# Mutating a nanobody against a HIT domain protein

The target is a HIT domain-containing protein from Nautiliaceae, and the sequence used may be just one domain of it. Its site consists of a helix bearing both charged and hydrophobic side chains, together with the nearby C-terminus and a short stretch of strand and loop.

Target sequence: MTCPLCISRNENIIYKDSFLRVILVDEIPGYIRIITQRHIKELSDLNDEEAIKITLIIKKIEKVMIEVLNPDKINIASLGNIVPHLHFHLIPRYKNDPWWPEATFCEKKREFNYPTSNLEELKQRIKDIF

Starting nanobody (VHH): EVQLVESGGGLVQPGGSLRLSCTTSTSLFSIDLVGWYRQAPGKQRELVASITDDGATYYADSMKGRFTISRDNARNTVFLEMNNLTTEDTAVYYCNAFQIARGRGLPEYWGQGTQVTVSS

Residues are numbered sequentially along each chain, not by an antibody scheme. All structures and binding effects were computed, not measured.

In the starting model, binder L33, F98 and I100 lay along the target helix, covering I52, K53, L56, I57 and K60 between them. Binder D32 and E108 formed salt bridges with target K60 and K53, while binder Y37 and Y58 hydrogen-bonded to target E49 and D48. The backbone of CDR3 residues 102 to 104 hydrogen-bonded to that of target I129 and F130.

## CDR3 and the edges of the interface

The binder was first altered by R104F, and its predicted grip loosened sharply. This CDR3 arginine had made a backbone hydrogen bond to target F130, and the mutant could not be placed reliably. Phenylalanine has the same backbone groups, so that contact alone does not explain the loss.

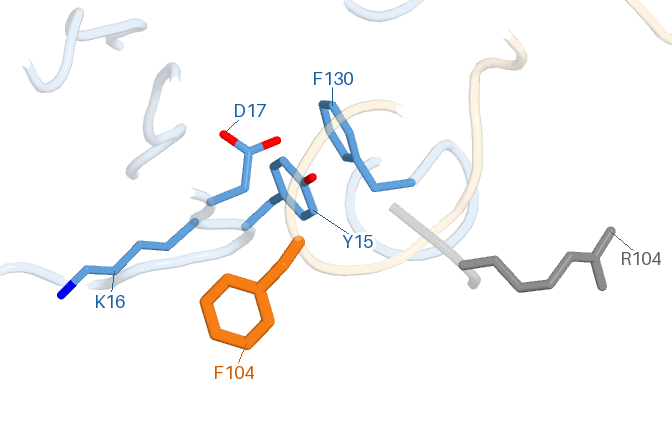
R104F is laid onto the earlier pose near target Y15, K16, D17 and F130, with the old side chain gray, the new one orange and target residues blue. Dashes in these pictures mark polar contacts in a single prediction; the discussion ignores those that don't recur across predictions.

Predicted affinity for D32W/G105F went far down. Binder D32 in CDR1 had paired with target K60, and G105 in CDR3 had grazed target Y15 and F130. No convincing complex remained. The lost charge or either bulky ring could have been responsible.

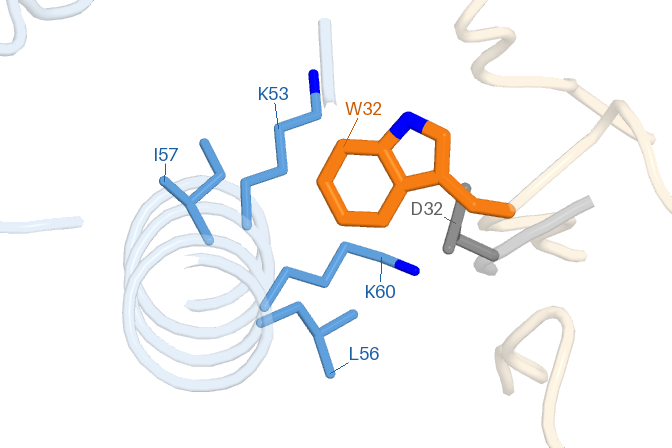
D32W is shown with target K53, L56, I57 and K60.

The A56S mutant roughly matched the best design so far in predicted binding. Neither side chain at this CDR2 position held a steady target contact, although binder R102 lost its backbone hydrogen bond to target I129. The mutation was not kept.

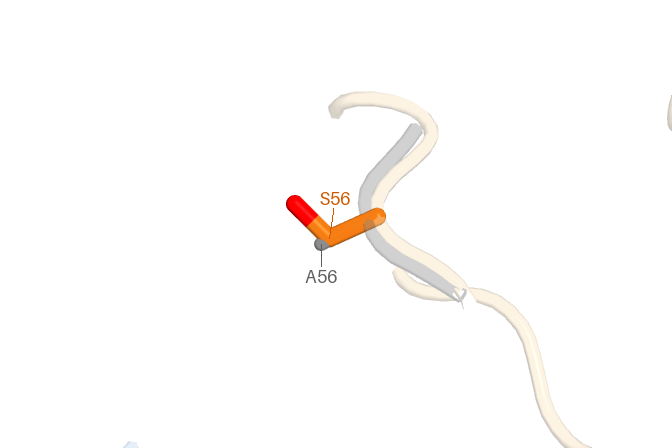
A56S is shown, with no target residue close enough to draw.

As far as modelled binding went, F29L/E108D was about neutral. Binder position 29 in CDR1 had no lasting contact before or after. In CDR3, the shorter aspartate kept the salt bridge to target K53 and still sat near the like charge of target E49. Binder R102 and R104 lost their backbone bonds to the target's C-terminus, and the starting design stayed in place.

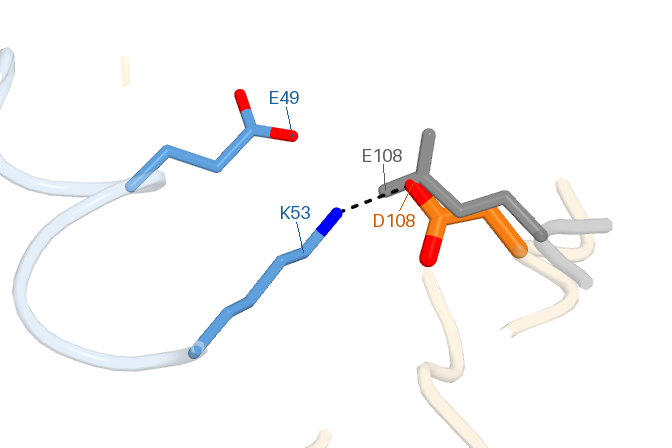
E108D is shown with target E49 and K53.

Computed against the best design so far, G105N was strongly negative for binding. The glycine had only brushed target Y15 and F130, yet the mutant had no dependable pose. Perhaps this arrangement of CDR3 relied on glycine's small size or backbone freedom.

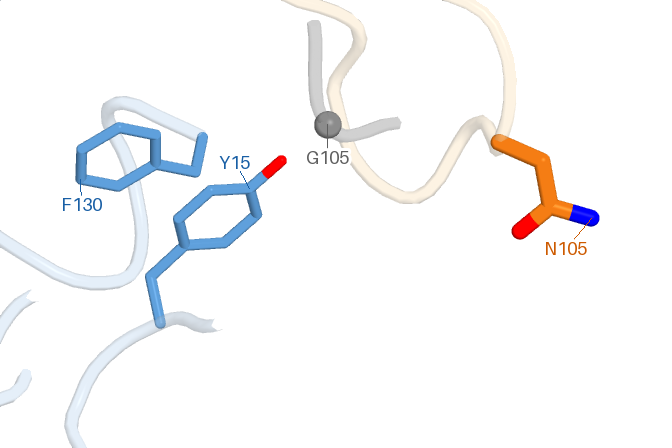
G105N is laid onto the earlier pose beside target Y15 and F130.

## Along the target helix

With F98I, the binder was predicted to bind far less avidly. The CDR3 phenylalanine had rested against target K53, and with isoleucine the binding mode became uncertain. A flat ring can cover the hydrocarbon stem of a lysine, which a shorter, branched side chain may do less well.

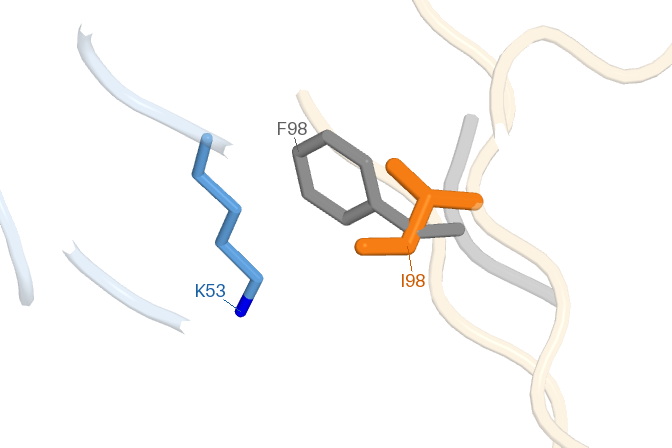
F98I is shown with target K53.

Altering CDR1 by D32E/L33V greatly loosened the modelled grip. Binder D32 had bridged to target K60 and L33 had covered target I52 and L56, but the mutant found no clear placement. Both mutations preserve chemical character, so side-chain length or shape probably mattered at one or both positions.

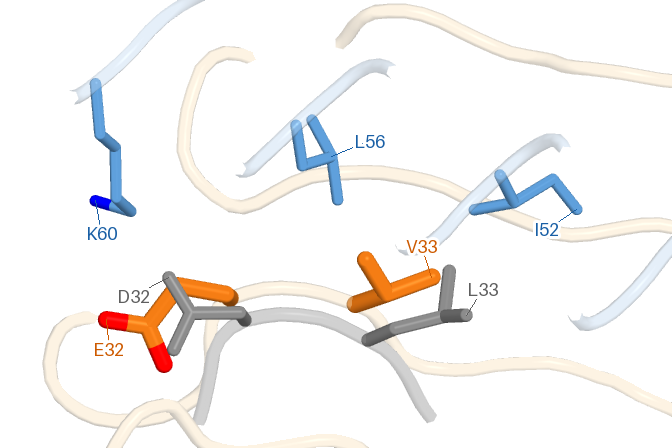
D32E/L33V is shown with target I52, L56 and K60.

Predicted affinity for F98W went up. Where phenylalanine had reached only target K53, tryptophan also lay against L56 and I57. The larger ring plausibly buried more of the helix's hydrophobic face, outweighing the loss of the backbone bond from binder R102 to target I129. This became the best design so far, and W98 was carried forward.

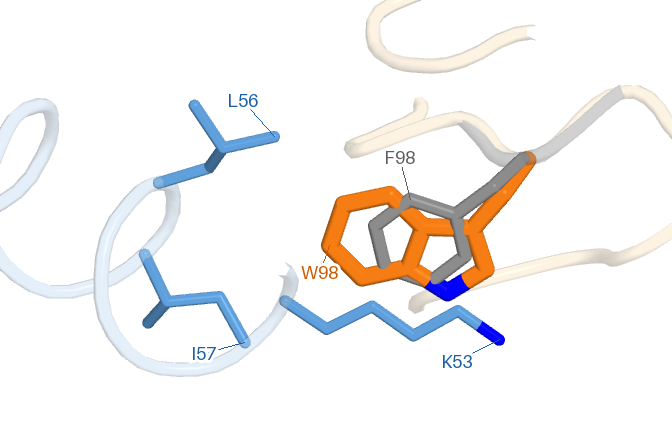
F98W is shown with target K53, L56 and I57.

The D32E/I100A mutant fell far behind that design in the predictions. Binder I100 had nestled among target L56, I57, K60 and I129, with binder D32 also engaging K60. No trustworthy pose survived. Alanine removes much of that hydrophobic surface, but D32E had featured in another heavy loss, so neither mutation can take the blame alone.

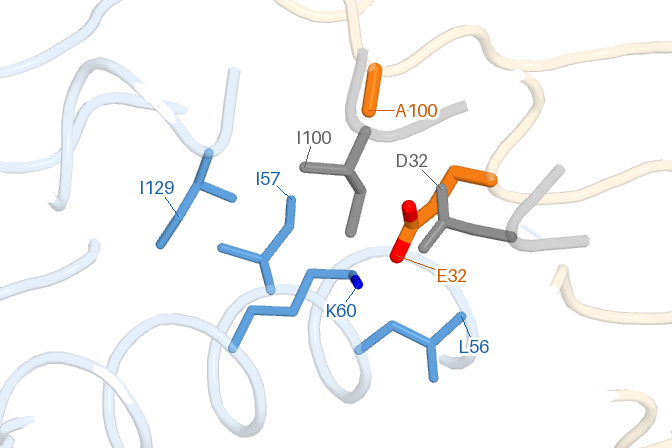
D32E/I100A is shown with target L56, I57, K60 and I129.

## CDR3 between the helix and its neighbours

As far as predicted binding went, R104F on the W98 background was highly detrimental. Here the arginine had made only glancing contact with target F130, and the mutant again could not be positioned with confidence. So faint a contact does not explain the size of the drop.

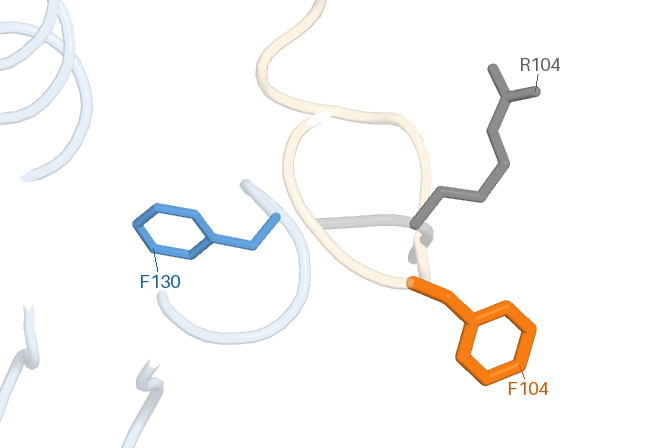
R104F is shown with target F130.

Computed against the best design so far, I100L came out strongly negative. Leucine still reached target K60 and I129 but let go of L56 and I57, and binder L106 also came away from target I57. The two side chains are isomers, which suggests that isoleucine's branching near the backbone fitted the helix better.

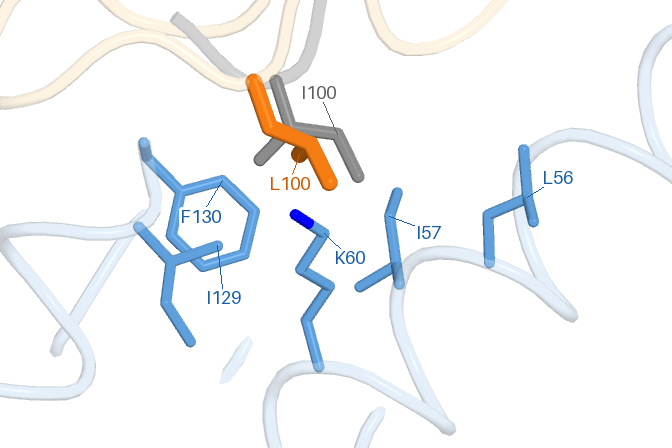
I100L is shown with target L56, I57, K60, I129 and F130.

With R104F/E108D, the binder was expected to bind far more avidly. Whereas R104 had skimmed target F130, F104 settled against target F19, L20, E50, K53 and I57, and its backbone hydrogen-bonded to target D17. That partly hydrophobic patch probably suits an aromatic ring. Binder D108, like the glutamate before it, paired with target K53 close to E49.

The rest of the interface shifted too. Binder D54 gained a salt bridge to target K59, and binder A101 met target F130. Binder D32 lost its bridge to target K60, Y37 its hydrogen bond to target E49, and I100 its contact with target I57.

R104F alone had fared badly twice, and E108D had been neutral alongside F29L, so the gain appears to belong to the combination. The shorter acid may have favored a pose in which the ring could reach its patch, though the contacts do not show how. Both mutations joined W98 in the best design so far.

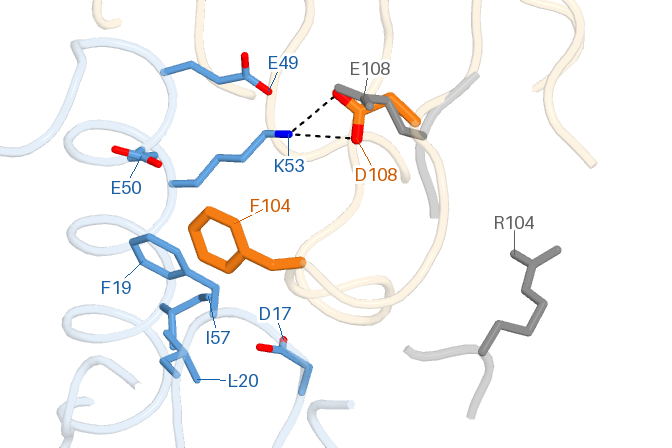
R104F/E108D is shown with the old binder laid onto the new pose, among target D17, F19, L20, E49, E50, K53 and I57.

The binder was then altered by G105E, which left its predicted grip about as it was. Glycine had lightly touched target Y15 and D17, whereas glutamate hydrogen-bonded to the backbone of target S18. Glycine was evidently dispensable in this pose, but the new bond brought no clear gain and the mutation was not kept.

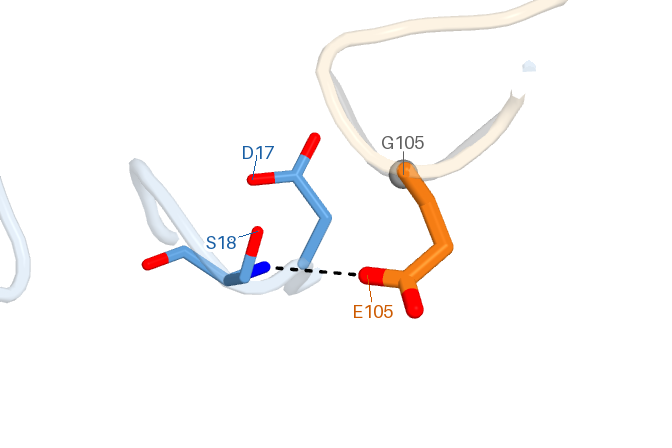
G105E is shown with target D17 and S18.

## Aromatic residues facing the helix

Predicted affinity for W98Q went down steeply. Tryptophan had spanned target K53, L56 and I57, and the smaller, polar glutamine gave no reliable complex. Together with F98I and F98W, this pointed to a need for a broad aromatic surface here.

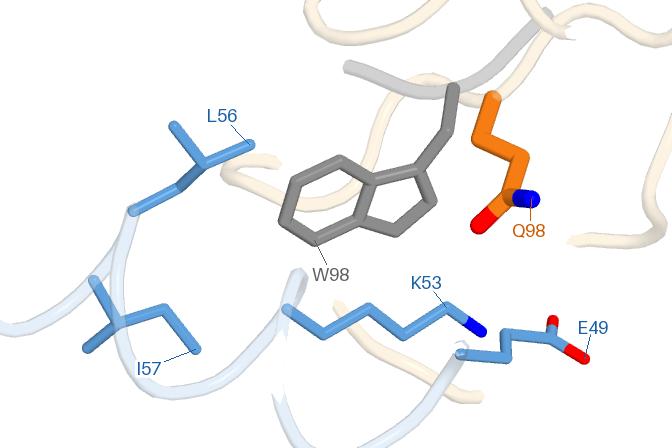
W98Q is shown with target E49, K53, L56 and I57.

The Y58K mutant underperformed the best design so far by a wide computed margin. This CDR2 tyrosine had hydrogen-bonded to target D48 while leaning on D48 and I52. Lysine could in principle pair with that aspartate, but no well-defined pose emerged. A flexible positive charge was apparently no substitute for the ring and its hydroxyl.

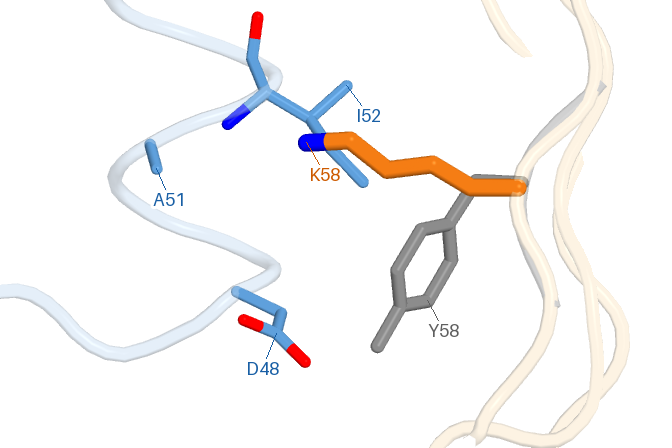
Y58K is laid onto the earlier pose beside target D48, A51 and I52.

## The CDR3 tip and the target loop

For modelled binding, R102L/G105T was very detrimental. Binder R102 had just grazed target Y15, and leucine held no steady contact. Threonine kept glycine's light touch on target Y15 and D17 and extended it to S18, while binder I100 gained contacts with target I129 and F130. These changes do not account for the loss or reveal which mutation caused it.

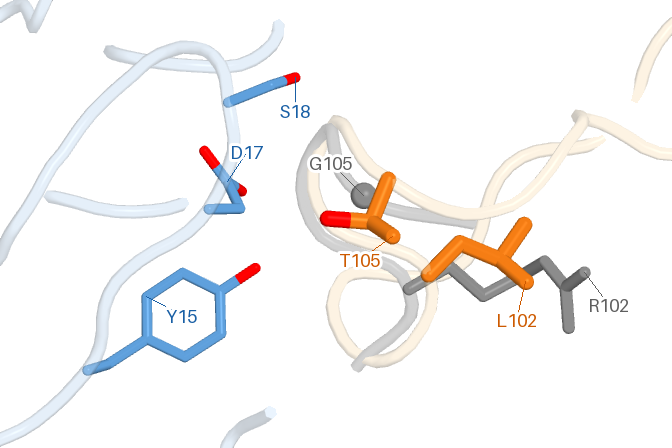
R102L/G105T is shown with target Y15, D17 and S18.

Computed against the best design so far, F104I was negative for binding. Isoleucine kept the backbone bond to target D17 and the contacts with F19, K53 and I57, but no longer reached L20 or E50. Binder D32 regained its bridge to target K60, and binder I100 picked up target I57 and I129, without making up the difference. The smaller side chain probably filled the patch less completely.

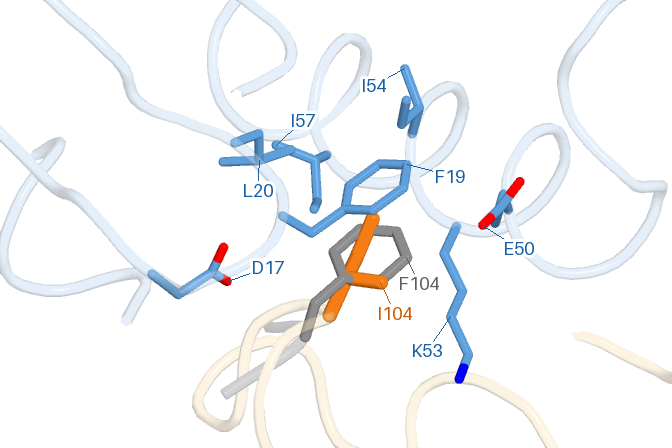
F104I is shown with target D17, F19, L20, E50, K53, I54 and I57.

## The whole interface

The best design overall was F98W/R104F/E108D, with a confidently modelled interface and far better predicted binding than the start.

Final sequence: EVQLVESGGGLVQPGGSLRLSCTTSTSLFSIDLVGWYRQAPGKQRELVASITDDGATYYADSMKGRFTISRDNARNTVFLEMNNLTTEDTAVYYCNAWQIARGFGLPDYWGQGTQVTVSS

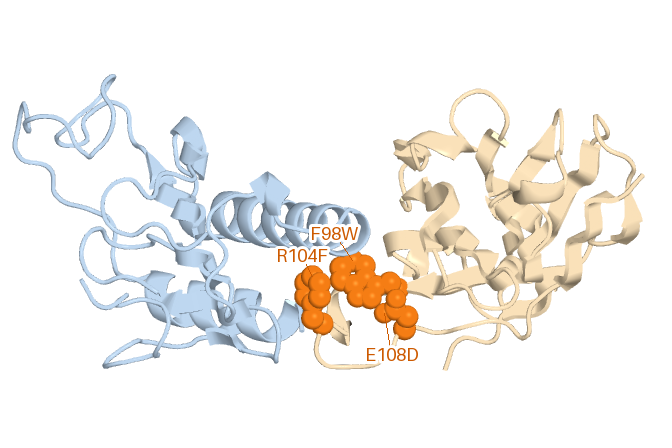
The whole final complex is shown with the target pale blue, the binder pale orange and the side chains that differ from the start as orange spheres.

The predictions favor a binder that lays aromatic rings along this helix and beside it. That means tryptophan at 98 over target K53, L56 and I57, tyrosine at 58 against target D48 and I52, and phenylalanine at 104 reaching target F19 and L20. F104 paid off only together with aspartate at 108. Isoleucine is favored at binder position 100, with binder L33 and T52 adding cover on target L56. Around this core, binder acids D54 and D108 pair with target K59 and K53.

The predictions argue against replacing those rings with aliphatic, polar or charged side chains, and against assuming that a swap as mild as I100L is safe. They also call for care at the CDR3 tip, where residues with little target contact were still sensitive to mutation, and where the effect of a side chain could depend on the rest of the loop.